Interviewer: The target is an ankyrin repeat-containing protein from Leptolyngbya: MSRFYNDVVVYDGQGNFQIYGYPTTVFPPTNFHTATWVAGWIYIIGNLGYLGDRTIGETPVYRLNCSTFAIEKVTTCGEALGWIHKHRAVLSHGQIHISGGKIWAIQQDKPTLVDHTEAYFLDLEQPCWHRVET

The starting minibinder is: MKIIPVNKIIVNEDNEVIGSIKIDEVEVEDDDEIIIDLSRSQAFIHKYSDGSVREYSVLAILQ

Co-folded model of the target and the binder:
């Protein structure tokens, strides 16, 4: 069984590594997320999570301060896209655009992983989710 | 041989980071590998001497 971790490996681009460990109440075990660098922060969006840790309708968003290595949960407004993992994230004009991946959702009265077929972005100024209309 | 410091983040009662302290080290021998997976934003260490592969850690690359 795969284990998920909540530590951070910091690489300086020059061959040096450090590992930072966090209390689970600050940053939960996370995998299949995206990590997007924005102006001295790394936004950590999404997570498969252990089965009991998943929340339908919520999107986990954390950010890492690249100077202090503090991690904080980002409270977002708007309708979140859901508990997503294995998605793609692209930064464009102060927005993080999310596509693809799978969502933990109710299907036939049971939670299951379903394909994510819509596009969303998170506006980082007042962090709010917006669904992209086609 | 490379030695990777392991640091524990210290928080106050409100879960705000107030510092960190080195608590351990990971020794990476010449025959071991540190693997960086940019597509998954993680790194892990493959210890060939004992056959273990450990840690799906969030990767932070300093700019």
């Amino acid at each position: 069984m795969s284990r998920f971790y909540n530590d951070v490996v910091v690489y300086d681009g020059q061959g040096n590594f450090q590992i930072y460990g966090y209390p689970t109440t600050v940053f939960p075990p996370t995998n299949f997320h995206t990590a997007t660098w924005v102006a001295g922060w790394i936004y950590i969006i999404g997570n498969l999570g252990y089965l009991g840790d998943r929340t339908i309708g919520e999107t986990p968003v954390y950010r890492l301060n690249c100077s202090t290595f503090a991690i904080e949960k980002v409270t977002t407004c708007g309708e979140a896209l859901g508990w997503i993992h294995k998605h793609r994230a692209v930064l464009s004009h102060g927005q993080i655009h999310i596509s693809g991946g799978k969502i933990w959702a109710i299907q036939q009265d049971k939670p299951t992983l379903v394909d994510h077929t819509e596009a969303y972005f998170l506006d980082l100024e007042q962090p709010c989710w917006h669904r992209v209309e086609t | 041989m490379k030695i990777i410091p392991v640091n524990k983040i210290i928080v106050n009662e409100d879960n705000e980071v107030i510092g960190s302290i080195k608590i351990d080290e990971v020794e990476v021998e010449d025959d071991d590998e540190i693997i960086i997976d940019l597509s998954r934003s993680q790194a892990f260490i493959h210890k060939y001497s004992d056959g273990s592969v450990r840690e799906y850690s969030v990767l932070a690359i300093l700019q």

All structures and outcomes here are computed predictions, not measurements.

In the first trial, binder valine 58 goes to tryptophan. The valine sits against target Val8, Phe27, His33 and Ile44, with backbone hydrogen bonds to Asp7 and Val9. Does this weaken predicted binding?

Designer: Yes, it is predicted to be weaker. Tryptophan keeps that packing and reaches target Thr30, but loses the bond to Asp7. The ring may be too bulky for the strand to lie properly. The starting design remains the incumbent, our best so far.

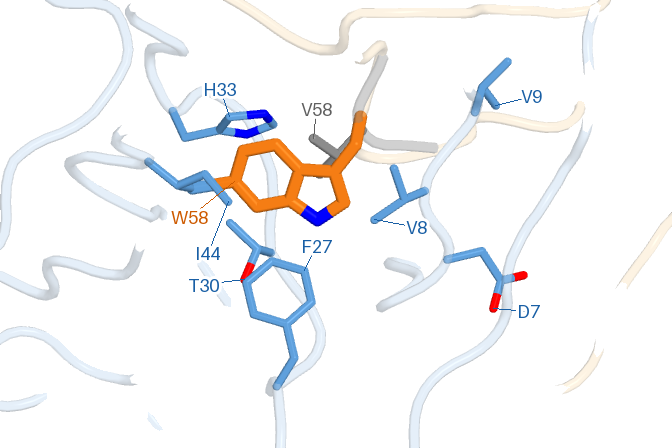
Valine 58 to tryptophan near target Val8, Phe27 and His33, with the old side chain gray, the new one orange and target residues blue. Dashes in these pictures mark polar contacts in a single prediction; the description keeps to bonds found in a majority of the models.

Interviewer: Next come isoleucine 4 to phenylalanine, isoleucine 9 to tyrosine and valine 58 to leucine. Binder Ile4 lies along target Phe17 to Ile19, and binder Ile9 along target Tyr20 to Tyr22. What happens to the interaction?

Designer: It is predicted to loosen greatly. No reliable binding arrangement emerges. All three side chains grow, so crowding is plausible, but none can be singled out.

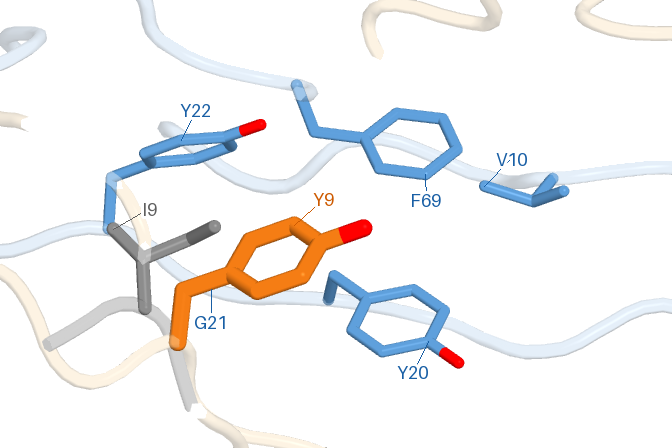
Isoleucine 9 to tyrosine, with target Tyr20, Gly21 and Tyr22.

Interviewer: Take serine 41 to threonine, tyrosine 56 to alanine and leucine 62 to methionine. The serine grazes target His33 and Ala35, the tyrosine grazes target Tyr5, and the leucine meets target Val10, Asp12 and Phe69. Is this variant worse than the incumbent?

Designer: Yes, far worse in the prediction. Its placement is uncertain, so contacts cannot explain why.

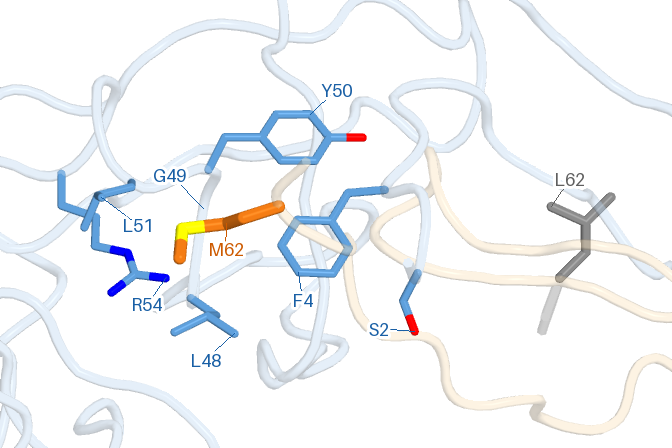
Leucine 62 to methionine, overlaid on the earlier design's pose, with target Phe4, Leu48 and Tyr50.

Interviewer: Glutamate 55 to aspartate shortens a side chain resting on target Tyr5. Which binds more tightly, variant or incumbent?

Designer: Neither; they are predicted to be equivalent. Aspartate only brushes target Tyr5 and Asn31, suggesting the original contact adds little. The incumbent stays.

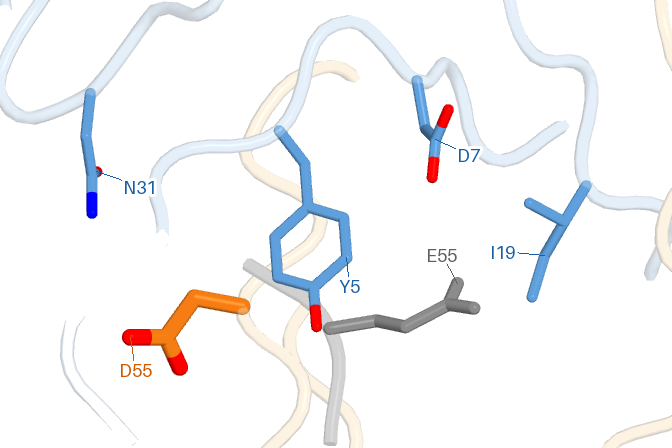
Glutamate 55 to aspartate, with target Tyr5 and Asn31.

Interviewer: Now isoleucine 9 to histidine, glutamate 55 to tryptophan and isoleucine 61 to methionine. The first two sit as before, and binder Ile61 skims target Tyr11 and Ile42. Is binding tighter or looser?

Designer: Much looser, as modelled, with no dependable placement. A more polar residue may suit target Tyr20 and Tyr22 poorly, but the trial doesn't isolate the histidine.

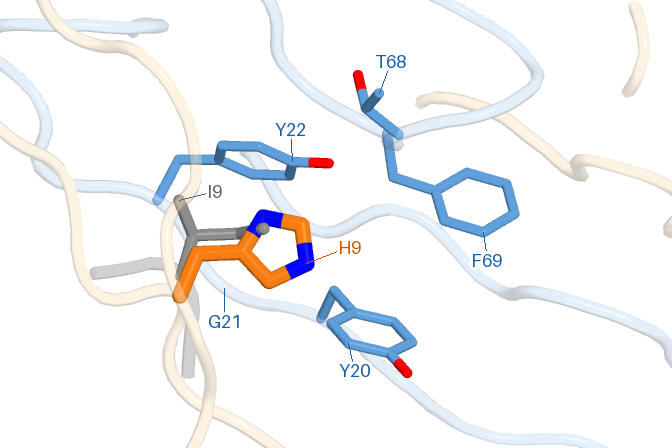
Isoleucine 9 to histidine, with target Tyr20, Tyr22 and Phe69.

Interviewer: Consider isoleucine 4 to lysine, arginine 40 to histidine and leucine 59 to phenylalanine. The isoleucine covers target Phe17 to Ile19, the arginine just reaches target Asn31 to His33, and the leucine contacts target Val9. Do these weaken binding?

Designer: Yes, predicted binding is far weaker, and the binder's position is unresolved. Placing a charge against hydrophobic residues could be costly, though either other substitution might contribute.

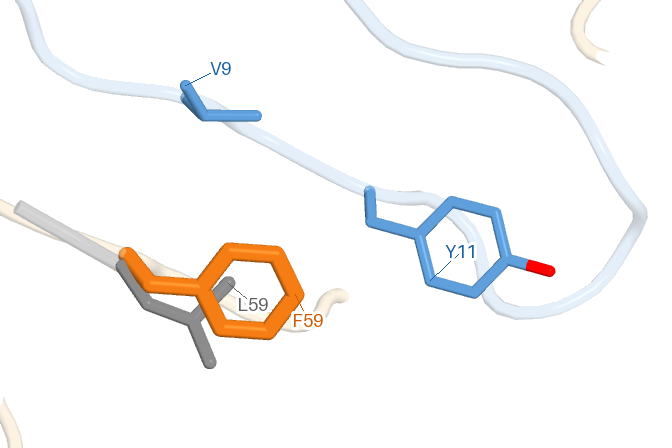
Leucine 59 to phenylalanine, with target Val9 and Tyr11.

Interviewer: What does valine 58 to alanine do, in the pocket lined by target Val8, Phe27, His33 and Ile44?

Designer: It loosens the modelled interaction. Alanine reaches only Val8 of those four and loses the backbone bond to target Asp7. Since tryptophan also does worse, this pocket probably prefers an intermediate size.

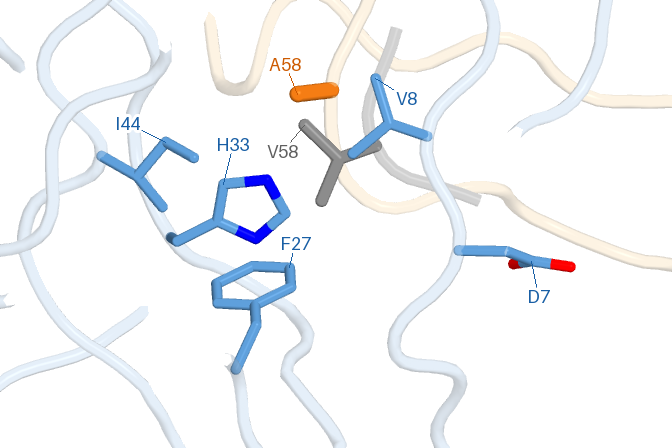
Valine 58 to alanine, with target Val8, Phe27, His33 and Ile44.

Interviewer: Serine 41 to tyrosine replaces a residue lightly touching target His33 and Ala35. Is the variant worse at binding?

Designer: Yes, it is predicted to be much worse, and it has no trustworthy pose. The site may be cramped, which would also fit the earlier trial containing threonine.

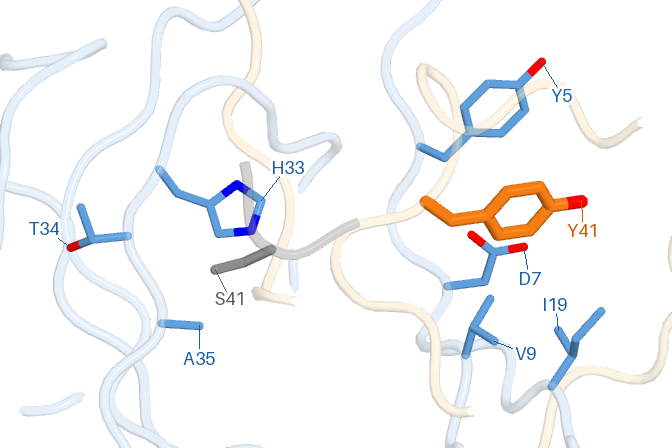
Serine 41 to tyrosine, overlaid on the earlier design's pose, with target His33, Thr34 and Ala35.

Interviewer: Next are isoleucine 4 to valine, isoleucine 9 to tyrosine and serine 57 to tyrosine. The isoleucines lie along target Phe17 to Tyr22, and the serine grazes target Asp7. Which design binds more tightly?

Designer: The incumbent, by a wide predicted margin. The variant cannot be placed with confidence. Every variant altering binder Ile9 has fared badly, but always with other substitutions present.

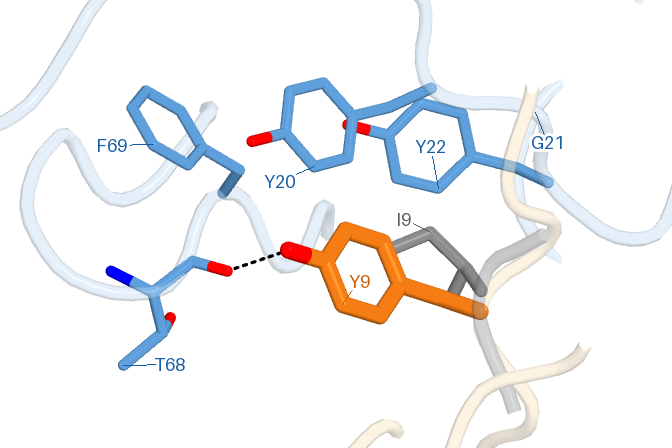
Isoleucine 9 to tyrosine, with target Tyr20, Tyr22 and Thr68.

Interviewer: Glutamine 42 to tyrosine replaces a hydrogen-bond partner of target Asn31. Is binding tighter or looser?

Designer: Neither; predicted binding is similar, so the incumbent stays. Tyrosine only skims target Ala35. The hydrogen bond may be dispensable, or offset as binder Phe44 meets target Val9 and Phe17.

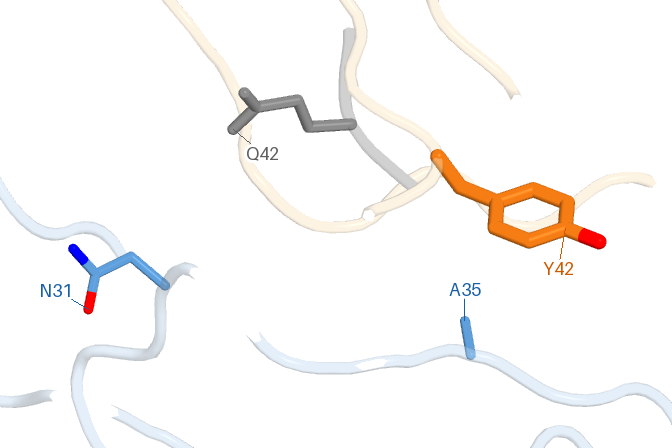
Glutamine 42 to tyrosine, with target Asn31 and Ala35.

Interviewer: Binder Ala60 touches target Val10 and pairs its backbone with target Val9 and Tyr11. Does alanine 60 to tyrosine weaken binding?

Designer: No, it strengthens predicted binding. Tyrosine keeps those contacts and adds target Trp37, Ile42, Cys66 and Phe69. Its ring probably covers a hydrophobic patch that a methyl group cannot reach. This becomes the incumbent.

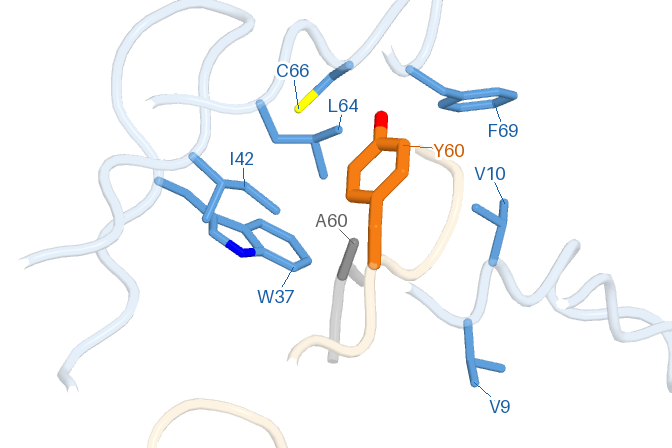
Alanine 60 to tyrosine, with target Trp37, Ile42, Cys66 and Phe69.

Interviewer: Binder Val53 has no consistent contact with the target. What does valine 53 to leucine do to the interaction?

Designer: It tightens the predicted interaction and is carried forward. Leucine makes no lasting contact either. Binder Gln42 gains a hydrogen bond to the backbone of target Ala35, while binder Tyr60 and Gln63 lose their packing against target Trp37. The effect may be indirect; the contacts don't explain it.

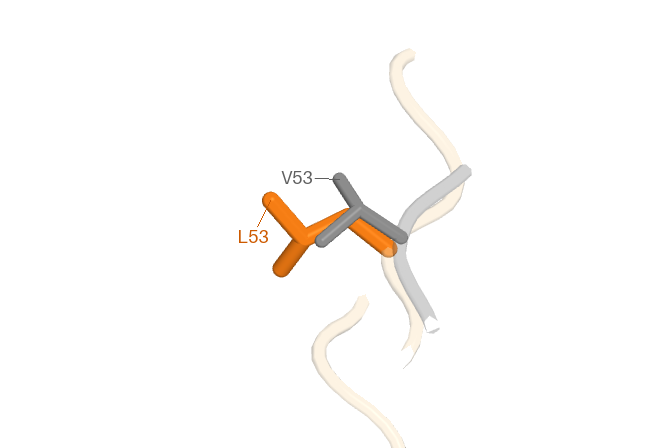
Valine 53 to leucine, with no target residue near enough to draw.

Interviewer: Lysine 8 to glutamine changes a residue that just reaches target Gly21. Is the variant worse than the incumbent?

Designer: Yes, far worse by prediction, although glutamine hydrogen-bonds to that glycine's backbone. Packing against target Ile19, Tyr20 and Val26 is lost elsewhere, but other contacts form, so the cause is unclear.

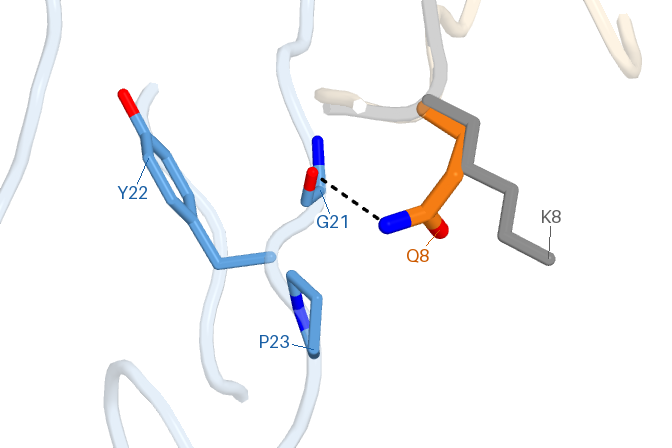
Lysine 8 to glutamine, with target Gly21, Tyr22 and Pro23.

Interviewer: Now isoleucine 3 to threonine, lysine 8 to glutamine and serine 57 to proline. The isoleucine has no stable target contact, and the lysine grazes target Gly21. In this incumbent, the serine hydrogen-bonds to target Tyr5, Asn6, Asp7 and His33 and touches Phe27. Which design binds more tightly?

Designer: The variant is predicted to, and all three substitutions join the incumbent. Proline nestles against target Tyr5, Asn6 and Asp7, keeping a backbone bond to His33. Glutamine again bonds to target Gly21, and threonine stays out of steady contact. Proline may usefully stiffen its loop. Since glutamine alone does badly, proline, threonine or both presumably make the difference.

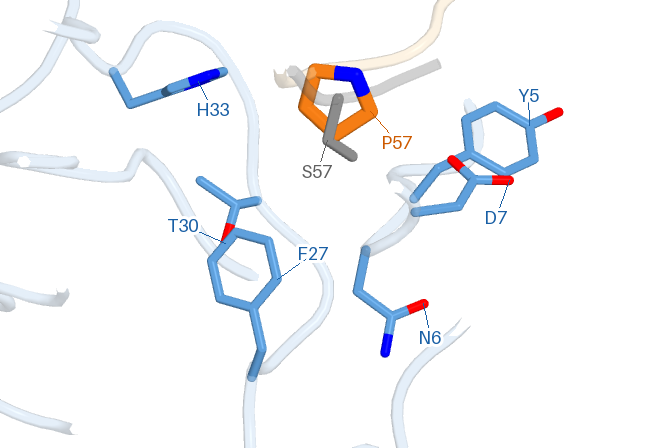
Serine 57 to proline, with target Tyr5, Asn6, Asp7 and His33.

Interviewer: Take valine 6 to tyrosine, glutamate 55 to serine and tyrosine 60 to isoleucine. The valine touches target Ile19, the glutamate now hydrogen-bonds to target Asn31, and binder Tyr60 covers target Trp37, Ile42, Cys66 and Phe69. Is binding tighter or looser?

Designer: Looser, as computed. The new tyrosine bonds to target Asp7, but serine loses the bond to target Asn31. Isoleucine trades target Trp37, Ile42 and Cys66 for Val8, Val10 and Leu64. Losing the ring at 60 may matter, though that isn't tested separately.

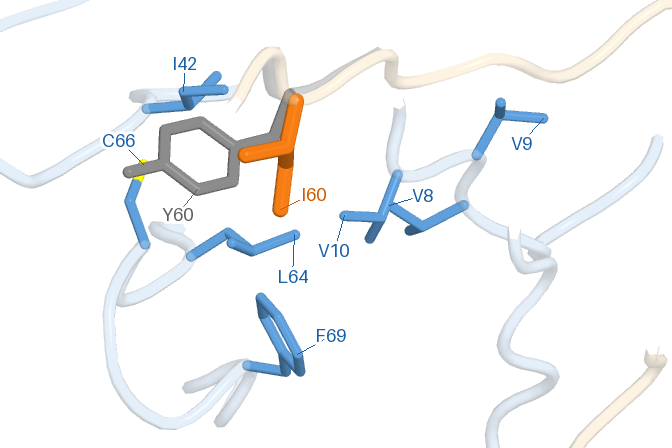
Tyrosine 60 to isoleucine, with target Val8, Val10, Leu64 and Phe69.

Interviewer: Binder Val26 rests against target Ile19. Does valine 26 to tyrosine weaken binding?

Designer: No, predicted binding is about the same, and the incumbent stays. The contact disappears, while binder Arg54 gains a hydrogen bond to target Tyr5. The loss seems minor or compensated.

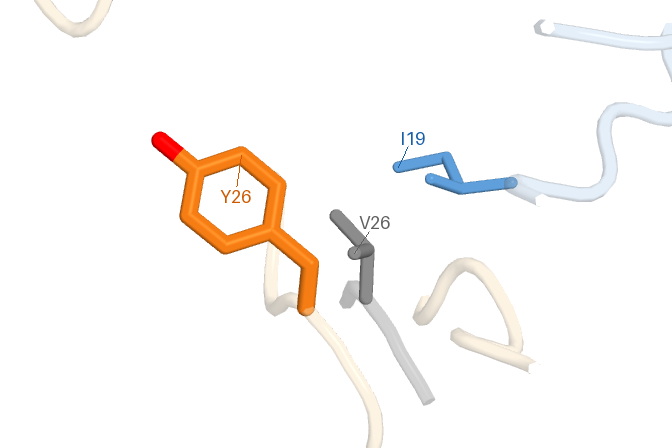
Valine 26 to tyrosine, with target Ile19.

Interviewer: Binder Pro5 lies against target Gln18 and pairs its backbone with target Ile19. What does proline 5 to phenylalanine do?

Designer: It sharply loosens the predicted interaction, leaving no credible pose. Proline's compact, constrained ring may help shape this strand for pairing.

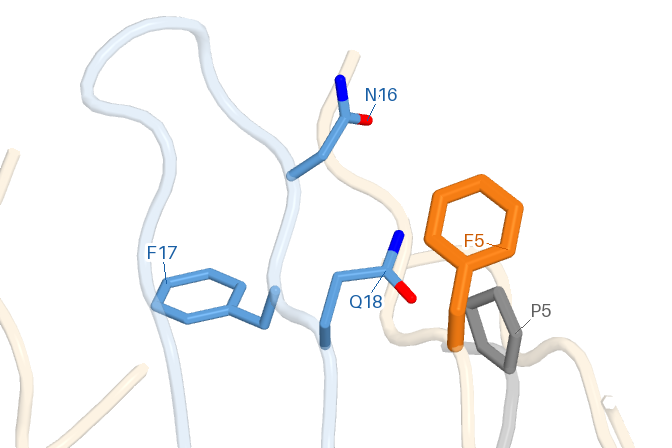
Proline 5 to phenylalanine, with target Asn16, Phe17 and Gln18.

Interviewer: Glutamine 63 to arginine alters the binder's terminal residue, which leans on target Trp37. Is the variant worse at binding?

Designer: Yes, it is predicted to be worse. Arginine meets the same tryptophan, so the contacts offer no explanation.

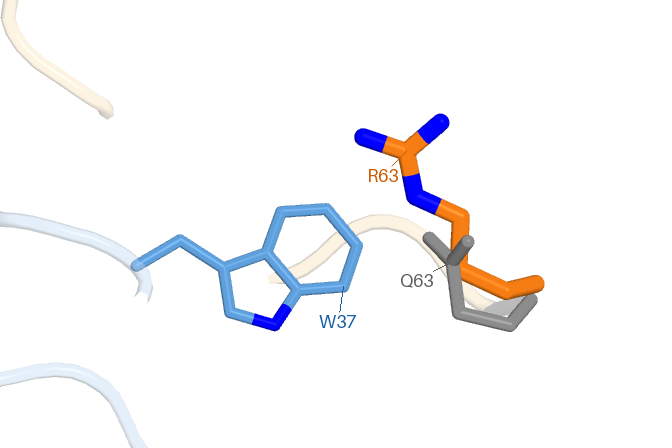
Glutamine 63 to arginine, with target Trp37.

Interviewer: Leucine 59 to arginine replaces a side chain resting on target Val9. Which binds more tightly, variant or incumbent?

Designer: The incumbent, by far, in the prediction. Arginine scarcely reaches target Val9, and binder Pro57 loses its packing against target Asp7. A charged group probably suits this hydrophobic spot poorly.

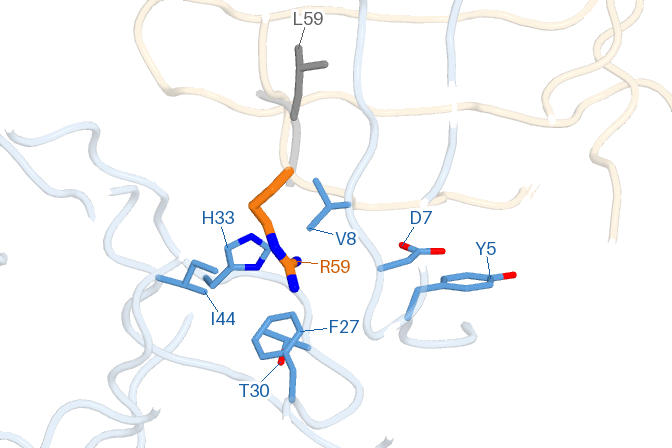
Leucine 59 to arginine, with target Tyr5, Asp7 and Val8.

Interviewer: Which design is best overall?

Designer: The one combining isoleucine 3 to threonine, lysine 8 to glutamine, valine 53 to leucine, serine 57 to proline and alanine 60 to tyrosine. It is predicted to bind far better than the start, with a confidently modelled interface.

Its sequence is: MKTIPVNQIIVNEDNEVIGSIKIDEVEVEDDDEIIIDLSRSQAFIHKYSDGSLREYPVLYILQ

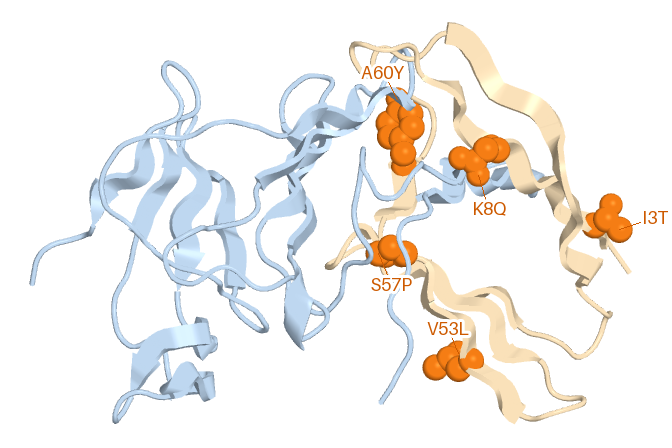
The final complex, with the target pale blue, the binder pale orange and side chains that differ from the start as orange spheres.

Interviewer: What does this target want from a binder?

Designer: The predictions favor two binder strands that pair backbone to backbone with the target. One follows target Phe17 to Tyr22, with binder Pro5, Asn7 and Ile9 supplying hydrogen bonds. Proline is strongly preferred to phenylalanine at 5. Isoleucines at 4 and 9 look worth keeping, though that evidence comes only from combined substitutions.

The other strand pairs with target Val9 and Tyr11. Here the predictions favor a modest hydrophobic side chain, valine, at binder position 58, leucine at 59, and tyrosine at 60 to reach the patch around target Ile42 and Phe69. They also favor binder Leu53, and Thr3, Gln8 and Pro57 as a set.

Binder positions 26, 42 and 55 tolerate the single substitutions tried. The predictions argue against a tiny or very bulky residue at 58, arginine at 59 or 63, tyrosine at 41, and glutamine at 8 without its companions.